The target is an HTH arsR-type domain-containing protein from bacteria.

Target sequence: MPKTLPVLDVSGPICCAPVSAAPMTDESALHVALRLKALADPVRIKLMSILLTTSEGEVCTCDLATGVGLSESTVSHHLGQLKKAGMVQAVRRGMNVFYSARPDALDALRVVLDPNCCA

Starting binder sequence: SSSDRENIAKAANAFVDLLEAIIRNPGGDDAEVERKRAEFRAALARVKSPAWKELFRAEYSDLIEVWEELRRS

Here is the predicted structure of the unmutated complex.
């Protein structure tokens, strides 16, 4: 019986890679760039603003759409891009989908780039 | 060099601080955003690595264009 070898990265977590040693094509630099590109859009910044400042902890797609003045289908597309980039998370409650900002999204950008993250 | 690693880290933290300030204050006259913007530009000026400096410059330019659009809307 062959054992399945771990496919996951054996070089350690991203936060243990020195920033000054990381090439532009390094996974950490690419990961940062992908998250920054997901936020380089006025609609997605507004969505993140609502999610980070809400007292409710999470917001349904309908209320997000009202908040940015766009259709639910348009907002759902933008939320999908934020979710794919690791910025938001979604929970289905009955017929509605609720979104929240991931608590670690912005901190993950700091941690990846902090030379002392694994110290 | 080890000093450029520190400068890159400082620029990265200042960029995320600027990004967070914009997200939390998207449409206002916001002295906090302008303060973080100045802090980022000062930190970036110390970065020697051309690759990291160009990355942060491009991302900063895109972010500021988004911020200006938010302020006008």
């Amino acid at each position: 019986m062959p054992k399945t070898l771990p496919v996951l990265d054996v070089s350690g977590p991203i936060c243990c890679a020195p920033v000054s040693a990381a090439p532009m094509t390094d996974e950490s630099a690419l990961h940062v760039a992908l998250r920054l590109k997901a936020l380089a859009d006025p609609v997605r910044i507004k969505l993140m603003s609502i999610l980070l400042t809400t007292s409710e902890g999470e917001v349904c797609t309908c209320d997000l759409a009202t908040g940015v003045g766009l259709s639910e289908s348009t907002v759902s597309h933008h939320l999908g891009q934020l979710k794919k980039a690791g910025m938001v998370q979604a929970v289905r409650r009955g017929m509605n989908v609720f979104y929240s900002a991931r608590p670690d999204a912005l901190d993950a950008l700091r941690v990846v780039l902090d030379p002392n993250c694994c110290a | 060099s080890s000093s450029d690693r520190e400068n890159i880290a400082k620029a990265a933290n200042a960029f995320v601080d600027l990004l967070e300030a914009i997200i939390r204050n998207p449409g206002g006259d916001d002295a906090e955003v302008e303060r973080k913007r100045a802090e980022f530009r000062a930190a970036l000026a110390r970065v020697k690595s051309p690759a990291w400096k160009e990355l942060f410059r491009a991302e900063y330019s895109d972010l500021i264009e988004v911020w200006e659009e938010l302020r006008r809307s």

All structures and effects on binding here are a computational model's plausible estimates, and none has been measured.

What happens when the binder receives p.Leu19Glu in its first helix? Predicted affinity falls sharply. Leu19 rests against the target's Leu39, and with glutamate there the model cannot place the binder reliably. Burying a charge among hydrophobic side chains is the likely cost. The starting binder remains the parent sequence, meaning the best design so far, on which each new replacement is made.

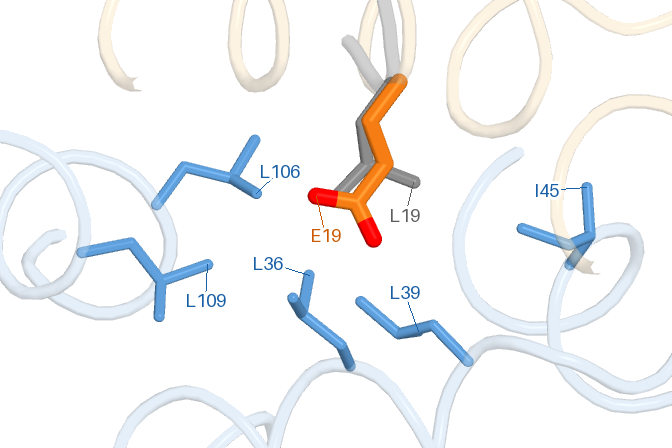
The p.Leu19Glu variant is laid onto the parent's pose, with the old side chain gray, the new one orange, and target residues including Leu39 and Leu106 blue. Here and below, any dashes link polar atoms that lie close in one sampled model; the text goes by what most predictions agree on, which may be fewer bonds.

Does p.Glu69Asp, in the binder's third helix, make a difference? Predicted affinity stays about the same, and the replacement is not kept. Glutamate lies against the target's Pro42, while the shorter aspartate only grazes it, suggesting that this contact contributes little.

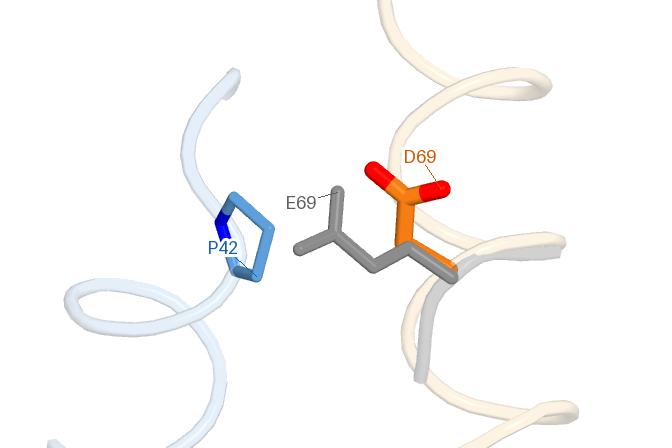
The replacement p.Glu69Asp is shown beside the target's Pro42.

How does p.Glu20Phe, in the first helix, fare? It brings a large decrease in predicted affinity. Glu20 touches the target's Leu106 and forms a salt bridge with its Arg110, whereas the new design has no dependable binding arrangement. Phenylalanine cannot pair with arginine's charge as glutamate does, and its ring may also be hard to fit.

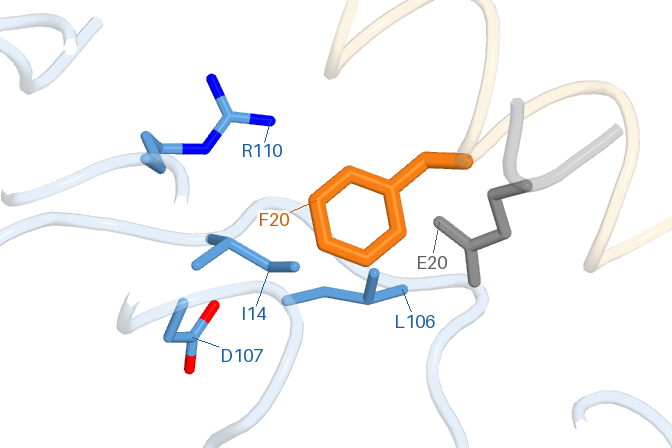
Target residues Leu106, Asp107 and Arg110 appear around p.Glu20Phe.

What about p.Glu59His, in the third helix? Predicted affinity rises, and this design becomes the parent sequence. Glu59 contacts the target's Leu36 and makes a salt bridge with its Lys37. Histidine gives up that bridge and lies against both residues, while the binder's Ala51 loses contact with the target's Met24. The ring may suit the leucine and the hydrocarbon stem of lysine better than a carboxylate does, so a salt bridge is not always worth preserving.

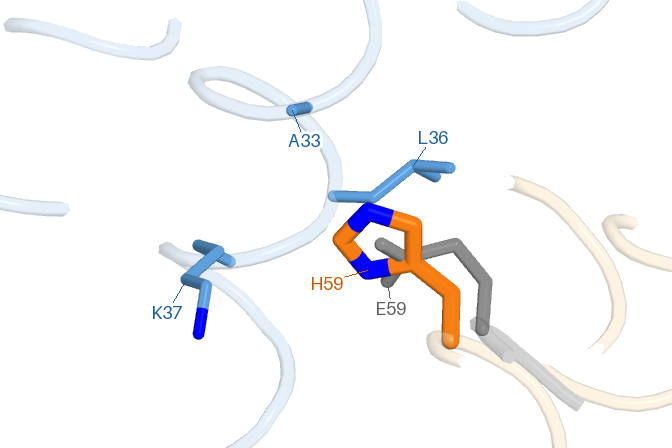
The replacement p.Glu59His is shown with the target's Ala33, Leu36 and Lys37.

What follows from p.Pro26Tyr/p.His59Met, which alters both the loop after the first helix and the third helix? Predicted affinity decreases steeply, and the pair is discarded. In the parent sequence, Pro26 meets the target's Ser49, and His59 its Leu36 and Lys37. The new design cannot be positioned with confidence, so the contacts do not reveal whether the bulky tyrosine, the flexible methionine or both are responsible.

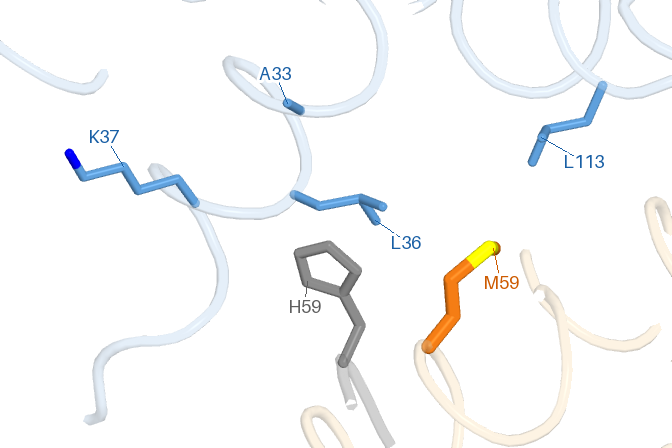
The p.His59Met replacement appears with the target's Ala33, Leu36, Lys37 and Leu113.

How does the binder respond to p.Leu70Val, near the end of the third helix? Predicted affinity falls, so leucine stays. Leu70 reaches the target's Pro42, Ile45 and Lys46, but valine no longer reaches the lysine. The binder's Ser73 gains a hydrogen bond to that lysine, which apparently does not make up for the lost packing.

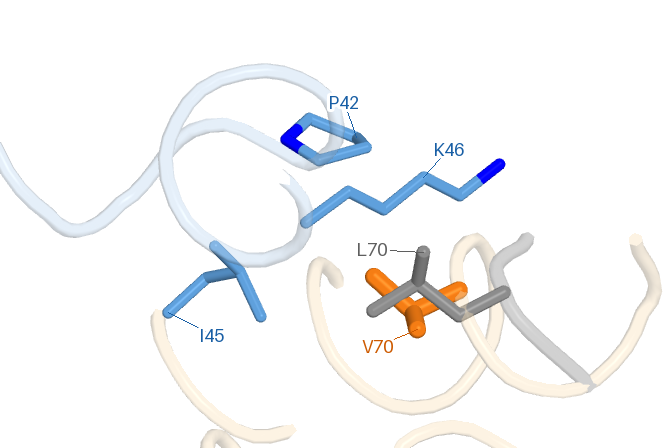
The target's Pro42, Ile45 and Lys46 are drawn around p.Leu70Val.

What does p.Phe15Trp do in the first helix? Predicted affinity falls a long way, and phenylalanine is retained. Either ring contacts the target's Leu36, but in the new design the binder's Trp52 loses its contact with the target's Leu113. The larger ring may disturb neighbouring packing without gaining a new partner of its own.

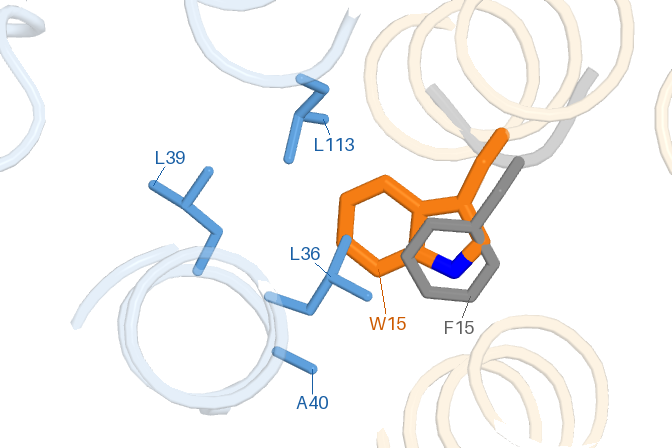
The replacement p.Phe15Trp is shown with the target's Leu36, Leu39, Ala40 and Leu113.

What comes of p.Ala12Gly/p.Leu55Phe, in the first and third helices? Predicted affinity increases, and both replacements enter the parent sequence. Ala12 sits against the target's Leu113, which glycine hardly reaches. Phe55 keeps leucine's contacts with the target's Met24 and Val32 and extends to its Ala33 and Leu36. The binder's Arg5 also gains contact with the target's Ala21, including a hydrogen bond to its backbone. Broader hydrophobic coverage by the ring is a plausible explanation, but neither replacement is tested alone.

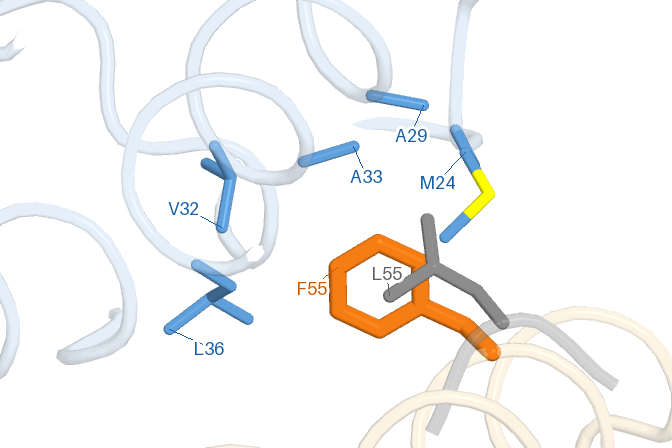
The p.Leu55Phe replacement appears among the target's Met24, Ala29, Val32, Ala33 and Leu36.

Does p.Pro26Val, in the binder's loop, change anything? Predicted affinity rises, and valine is carried forward. Like proline, it contacts the target's Ser49. Elsewhere, the binder's Leu19 gains the target's Leu106, while the binder's Arg5 loses its interactions with the target's Ala21. Removing proline's backbone constraint may let the first helix settle differently, though the local contact does not explain the gain.

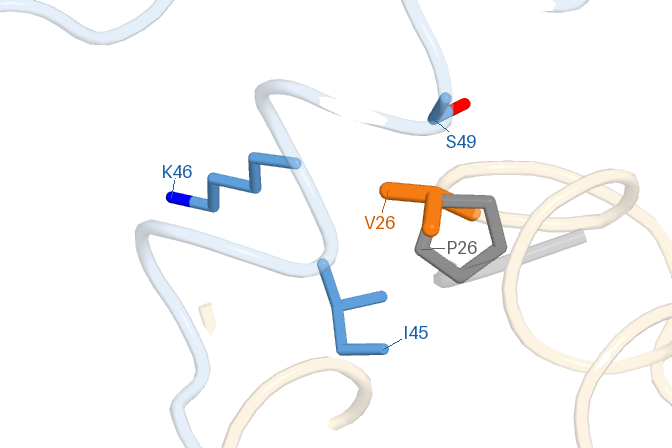
The replacement p.Pro26Val is shown near the target's Ile45, Lys46 and Ser49.

What if p.Glu65Arg reverses a charge in the third helix? Predicted affinity is essentially unchanged, and the parent sequence stands. Neither side chain makes lasting contact with the target, which probably explains why either charge is tolerated.

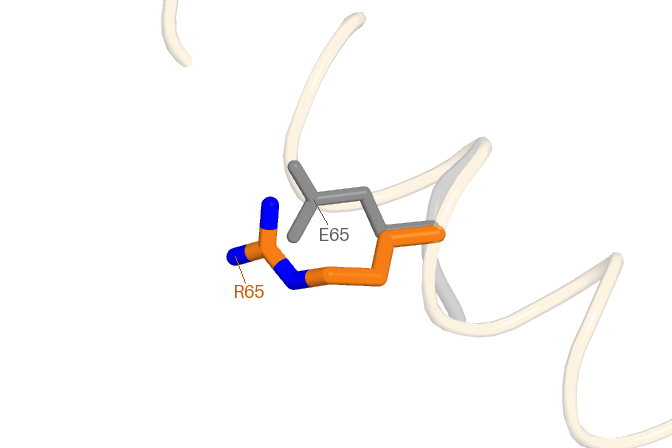
The replacement p.Glu65Arg is shown with no target residue near enough to draw.

How does p.Ile23Thr/p.Leu70Phe, in the first and third helices, turn out? Predicted affinity decreases greatly, and neither replacement is kept. Ile23 nestles among the target's Ile45, Met48, Ser49 and Leu52, with a backbone hydrogen bond to that serine, while Leu70 covers the target's Pro42, Ile45 and Lys46. The model finds no convincing placement for the new design. A polar threonine in a hydrophobic patch, a rigid ring in place of leucine, or both could be at fault.

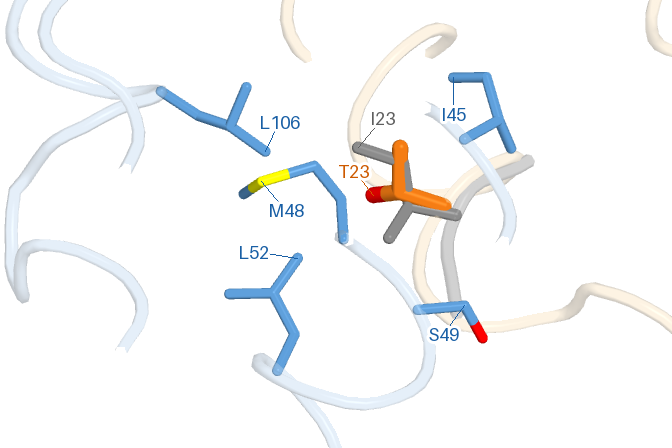
The target's Ile45, Met48, Ser49 and Leu52 are drawn around p.Ile23Thr.

What is the effect of p.Val66Ala, in the third helix? Predicted affinity holds roughly steady, so valine remains. Alanine keeps valine's contacts with the target's Ala40, Asp41 and Pro42 but loses its Ile45, which the binder's Ile22 now touches. The binder's Ile23 also loses the target's Ile45 and Leu52, and Leu70 loses the target's Lys46. This region seems able to absorb some repacking.

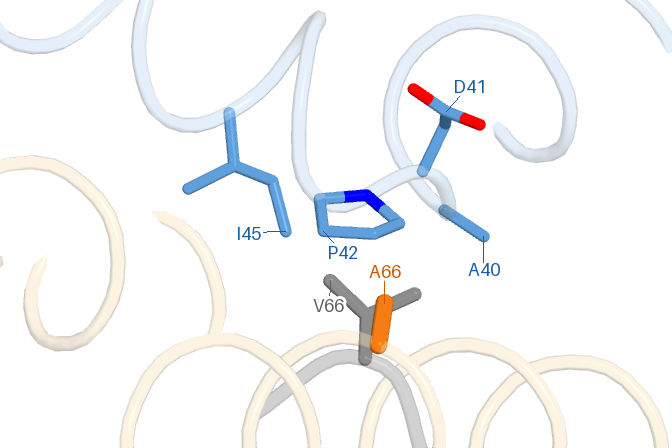
The replacement p.Val66Ala appears with the target's Ala40, Asp41, Pro42 and Ile45.

And if that replacement is paired with a neighbour, as p.Val66Ala/p.Glu69Val? Predicted affinity again hardly moves, leaving the parent sequence in place. Ala66 keeps only the target's Asp41 and Pro42, and Val69 touches that proline as glutamate does. The binder's Ile22 takes over from Ile23 against the target's Ile45. A negative charge at binder position 69 appears dispensable here.

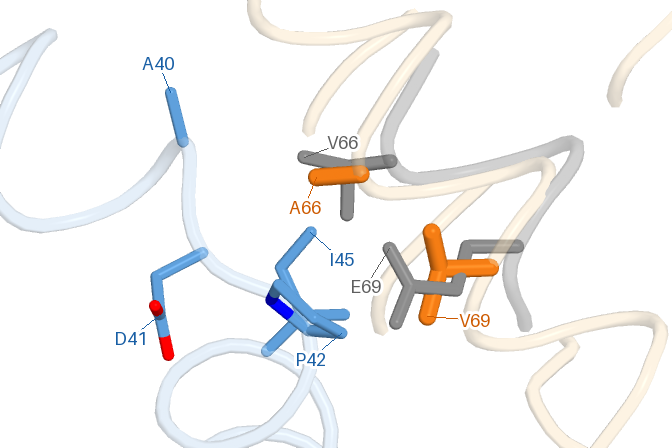
The pair p.Val66Ala/p.Glu69Val is shown with the target's Ala40, Asp41, Pro42 and Ile45.

Where does p.Ile23Val, in the first helix, lead? Predicted affinity decreases, and isoleucine is kept. Valine preserves the contacts with the target's Ile45, Met48 and Ser49, along with the backbone hydrogen bond, but does not reach its Leu52. Isoleucine's extra carbon probably fills this patch more completely, although p.Val66Ala loses the same contact without a clear cost.

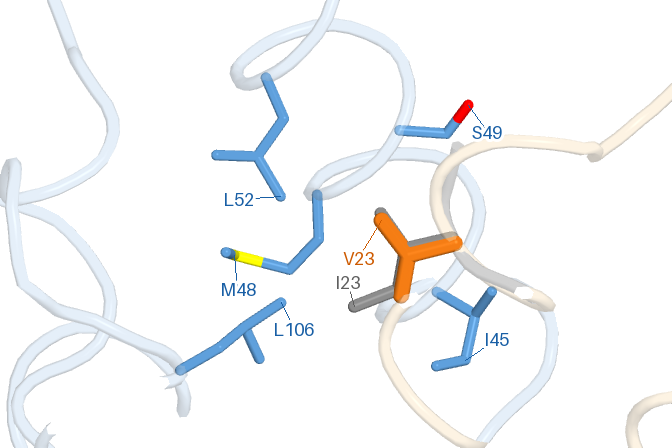
The replacement p.Ile23Val is shown among the target's Ile45, Met48, Ser49 and Leu52.

Does p.Asn13Asp, in the first helix, matter? Predicted affinity remains about level, and the replacement is not adopted. Asparagine only brushes the target's Arg110, whereas aspartate forms a salt bridge and a backbone hydrogen bond with it. That arginine already pairs with the binder's Asp17 and Glu20, so another acidic partner may add little.

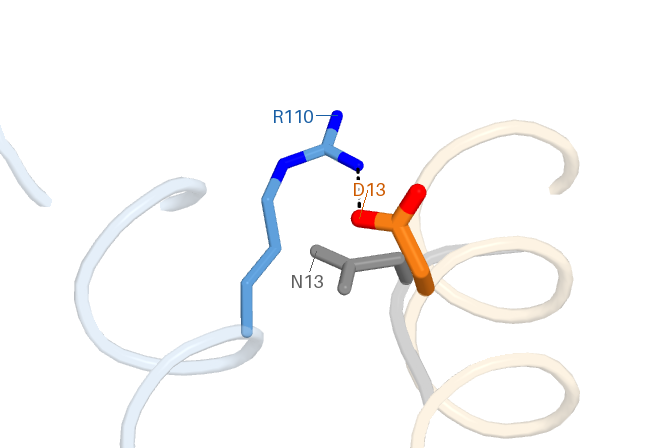
The target's Arg110 is drawn beside p.Asn13Asp.

What results from p.Arg5Leu/p.Glu69Arg, near opposite ends of the binder chain? Predicted affinity falls, and the pair is dropped. Arg5 contacts the target's Pro115 and Asn116, while leucine keeps only the proline. Arg69 still meets the target's Pro42, and the binder's Ala9 gains the target's Asp114. Lost reach at position 5 or a new positive charge near the target's Lys46 could contribute, but this design cannot separate them.

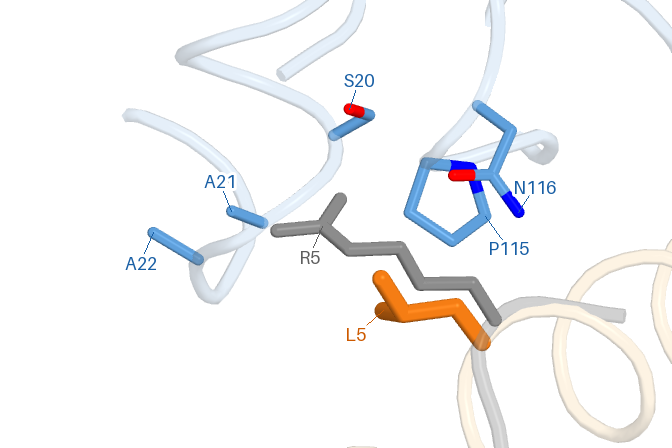
The p.Arg5Leu replacement appears with target residues including Ala21, Pro115 and Asn116.

How do the tyrosines of p.Ile23Tyr/p.Leu70Tyr perform? There is a steep fall in predicted affinity, and both are rejected. Tyr23 keeps most of isoleucine's contacts, including the backbone hydrogen bond, but no longer packs against the target's Ser49. Tyr70 retains the target's Lys46 while losing its Pro42 and Ile45. The binder's Leu19 also parts from the target's Leu39 and Leu106, and Glu69 from the target's Pro42. Together, the large rings may prop the surfaces apart.

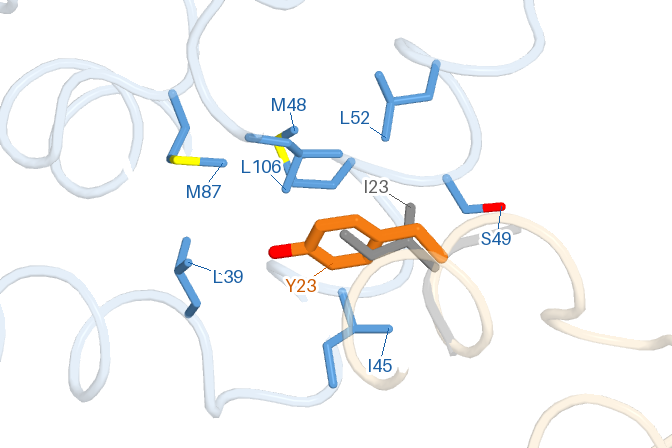
The p.Ile23Tyr replacement is shown with target residues including Ile45, Met48, Ser49 and Leu52.

What does adding a hydroxyl through p.Phe55Tyr do in the third helix? Predicted affinity decreases, so phenylalanine stays. In the current parent sequence, Phe55 contacts the target's Met24, Val32, Leu36 and Leu113, whereas tyrosine keeps only the methionine. The hydroxyl is probably costly to bury on this nonpolar surface and may displace the ring.

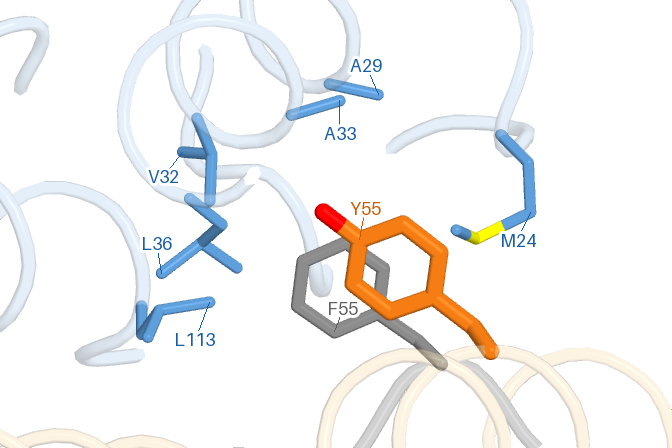
The target's Met24, Val32, Leu36 and Leu113 are among the residues drawn around p.Phe55Tyr.

The best design overall carries p.Ala12Gly/p.Pro26Val/p.Leu55Phe/p.Glu59His. Its predicted affinity is far higher than that of the starting binder, and its interface is modelled with confidence.

Final binder sequence: SSSDRENIAKAGNAFVDLLEAIIRNVGGDDAEVERKRAEFRAALARVKSPAWKEFFRAHYSDLIEVWEELRRS

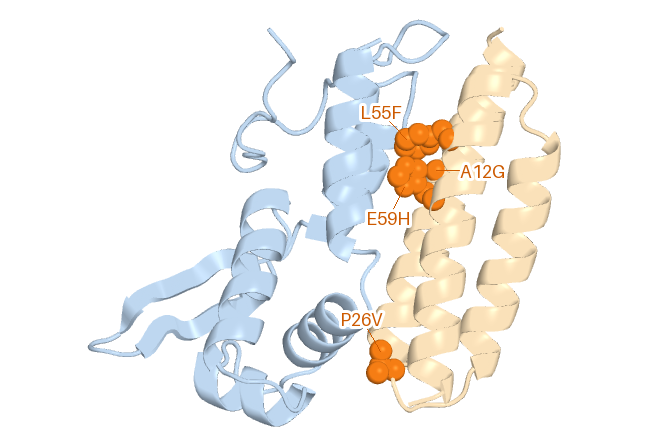
The whole final complex is shown with the target pale blue, the binder pale orange, and the side chains that differ from the start as orange spheres.

For this target, the predictions favor a closely fitted hydrophobic face across the binder's first and third helices. In the first, Phe15 meets the target's Leu36, Val16 its Leu106 and Leu109, and Leu19 its Leu39 and Leu106. Binder position 23 prefers isoleucine against the target's Ile45, Met48, Ser49 and Leu52, and position 26 does better with valine than proline. The acidic Asp17 and Glu20 complete this side by pairing with the target's Arg110.

In the third helix, the predictions favor Trp52 and Phe55 over the target's Met24 and Leu113, with the caveat that Phe55 arrives together with Gly12. They also favor histidine over glutamate at position 59, beside the target's Leu36, and leucine at position 70, across its Pro42, Ile45 and Lys46. Binder positions 13, 65, 66 and 69 tolerate the single replacements tried, without gain. The predictions argue against a negative charge at 19, phenylalanine at 20, tryptophan at 15, a hydroxyl on the ring at 55, shorter side chains at 23 or 70, and bulky rings at both of those positions together.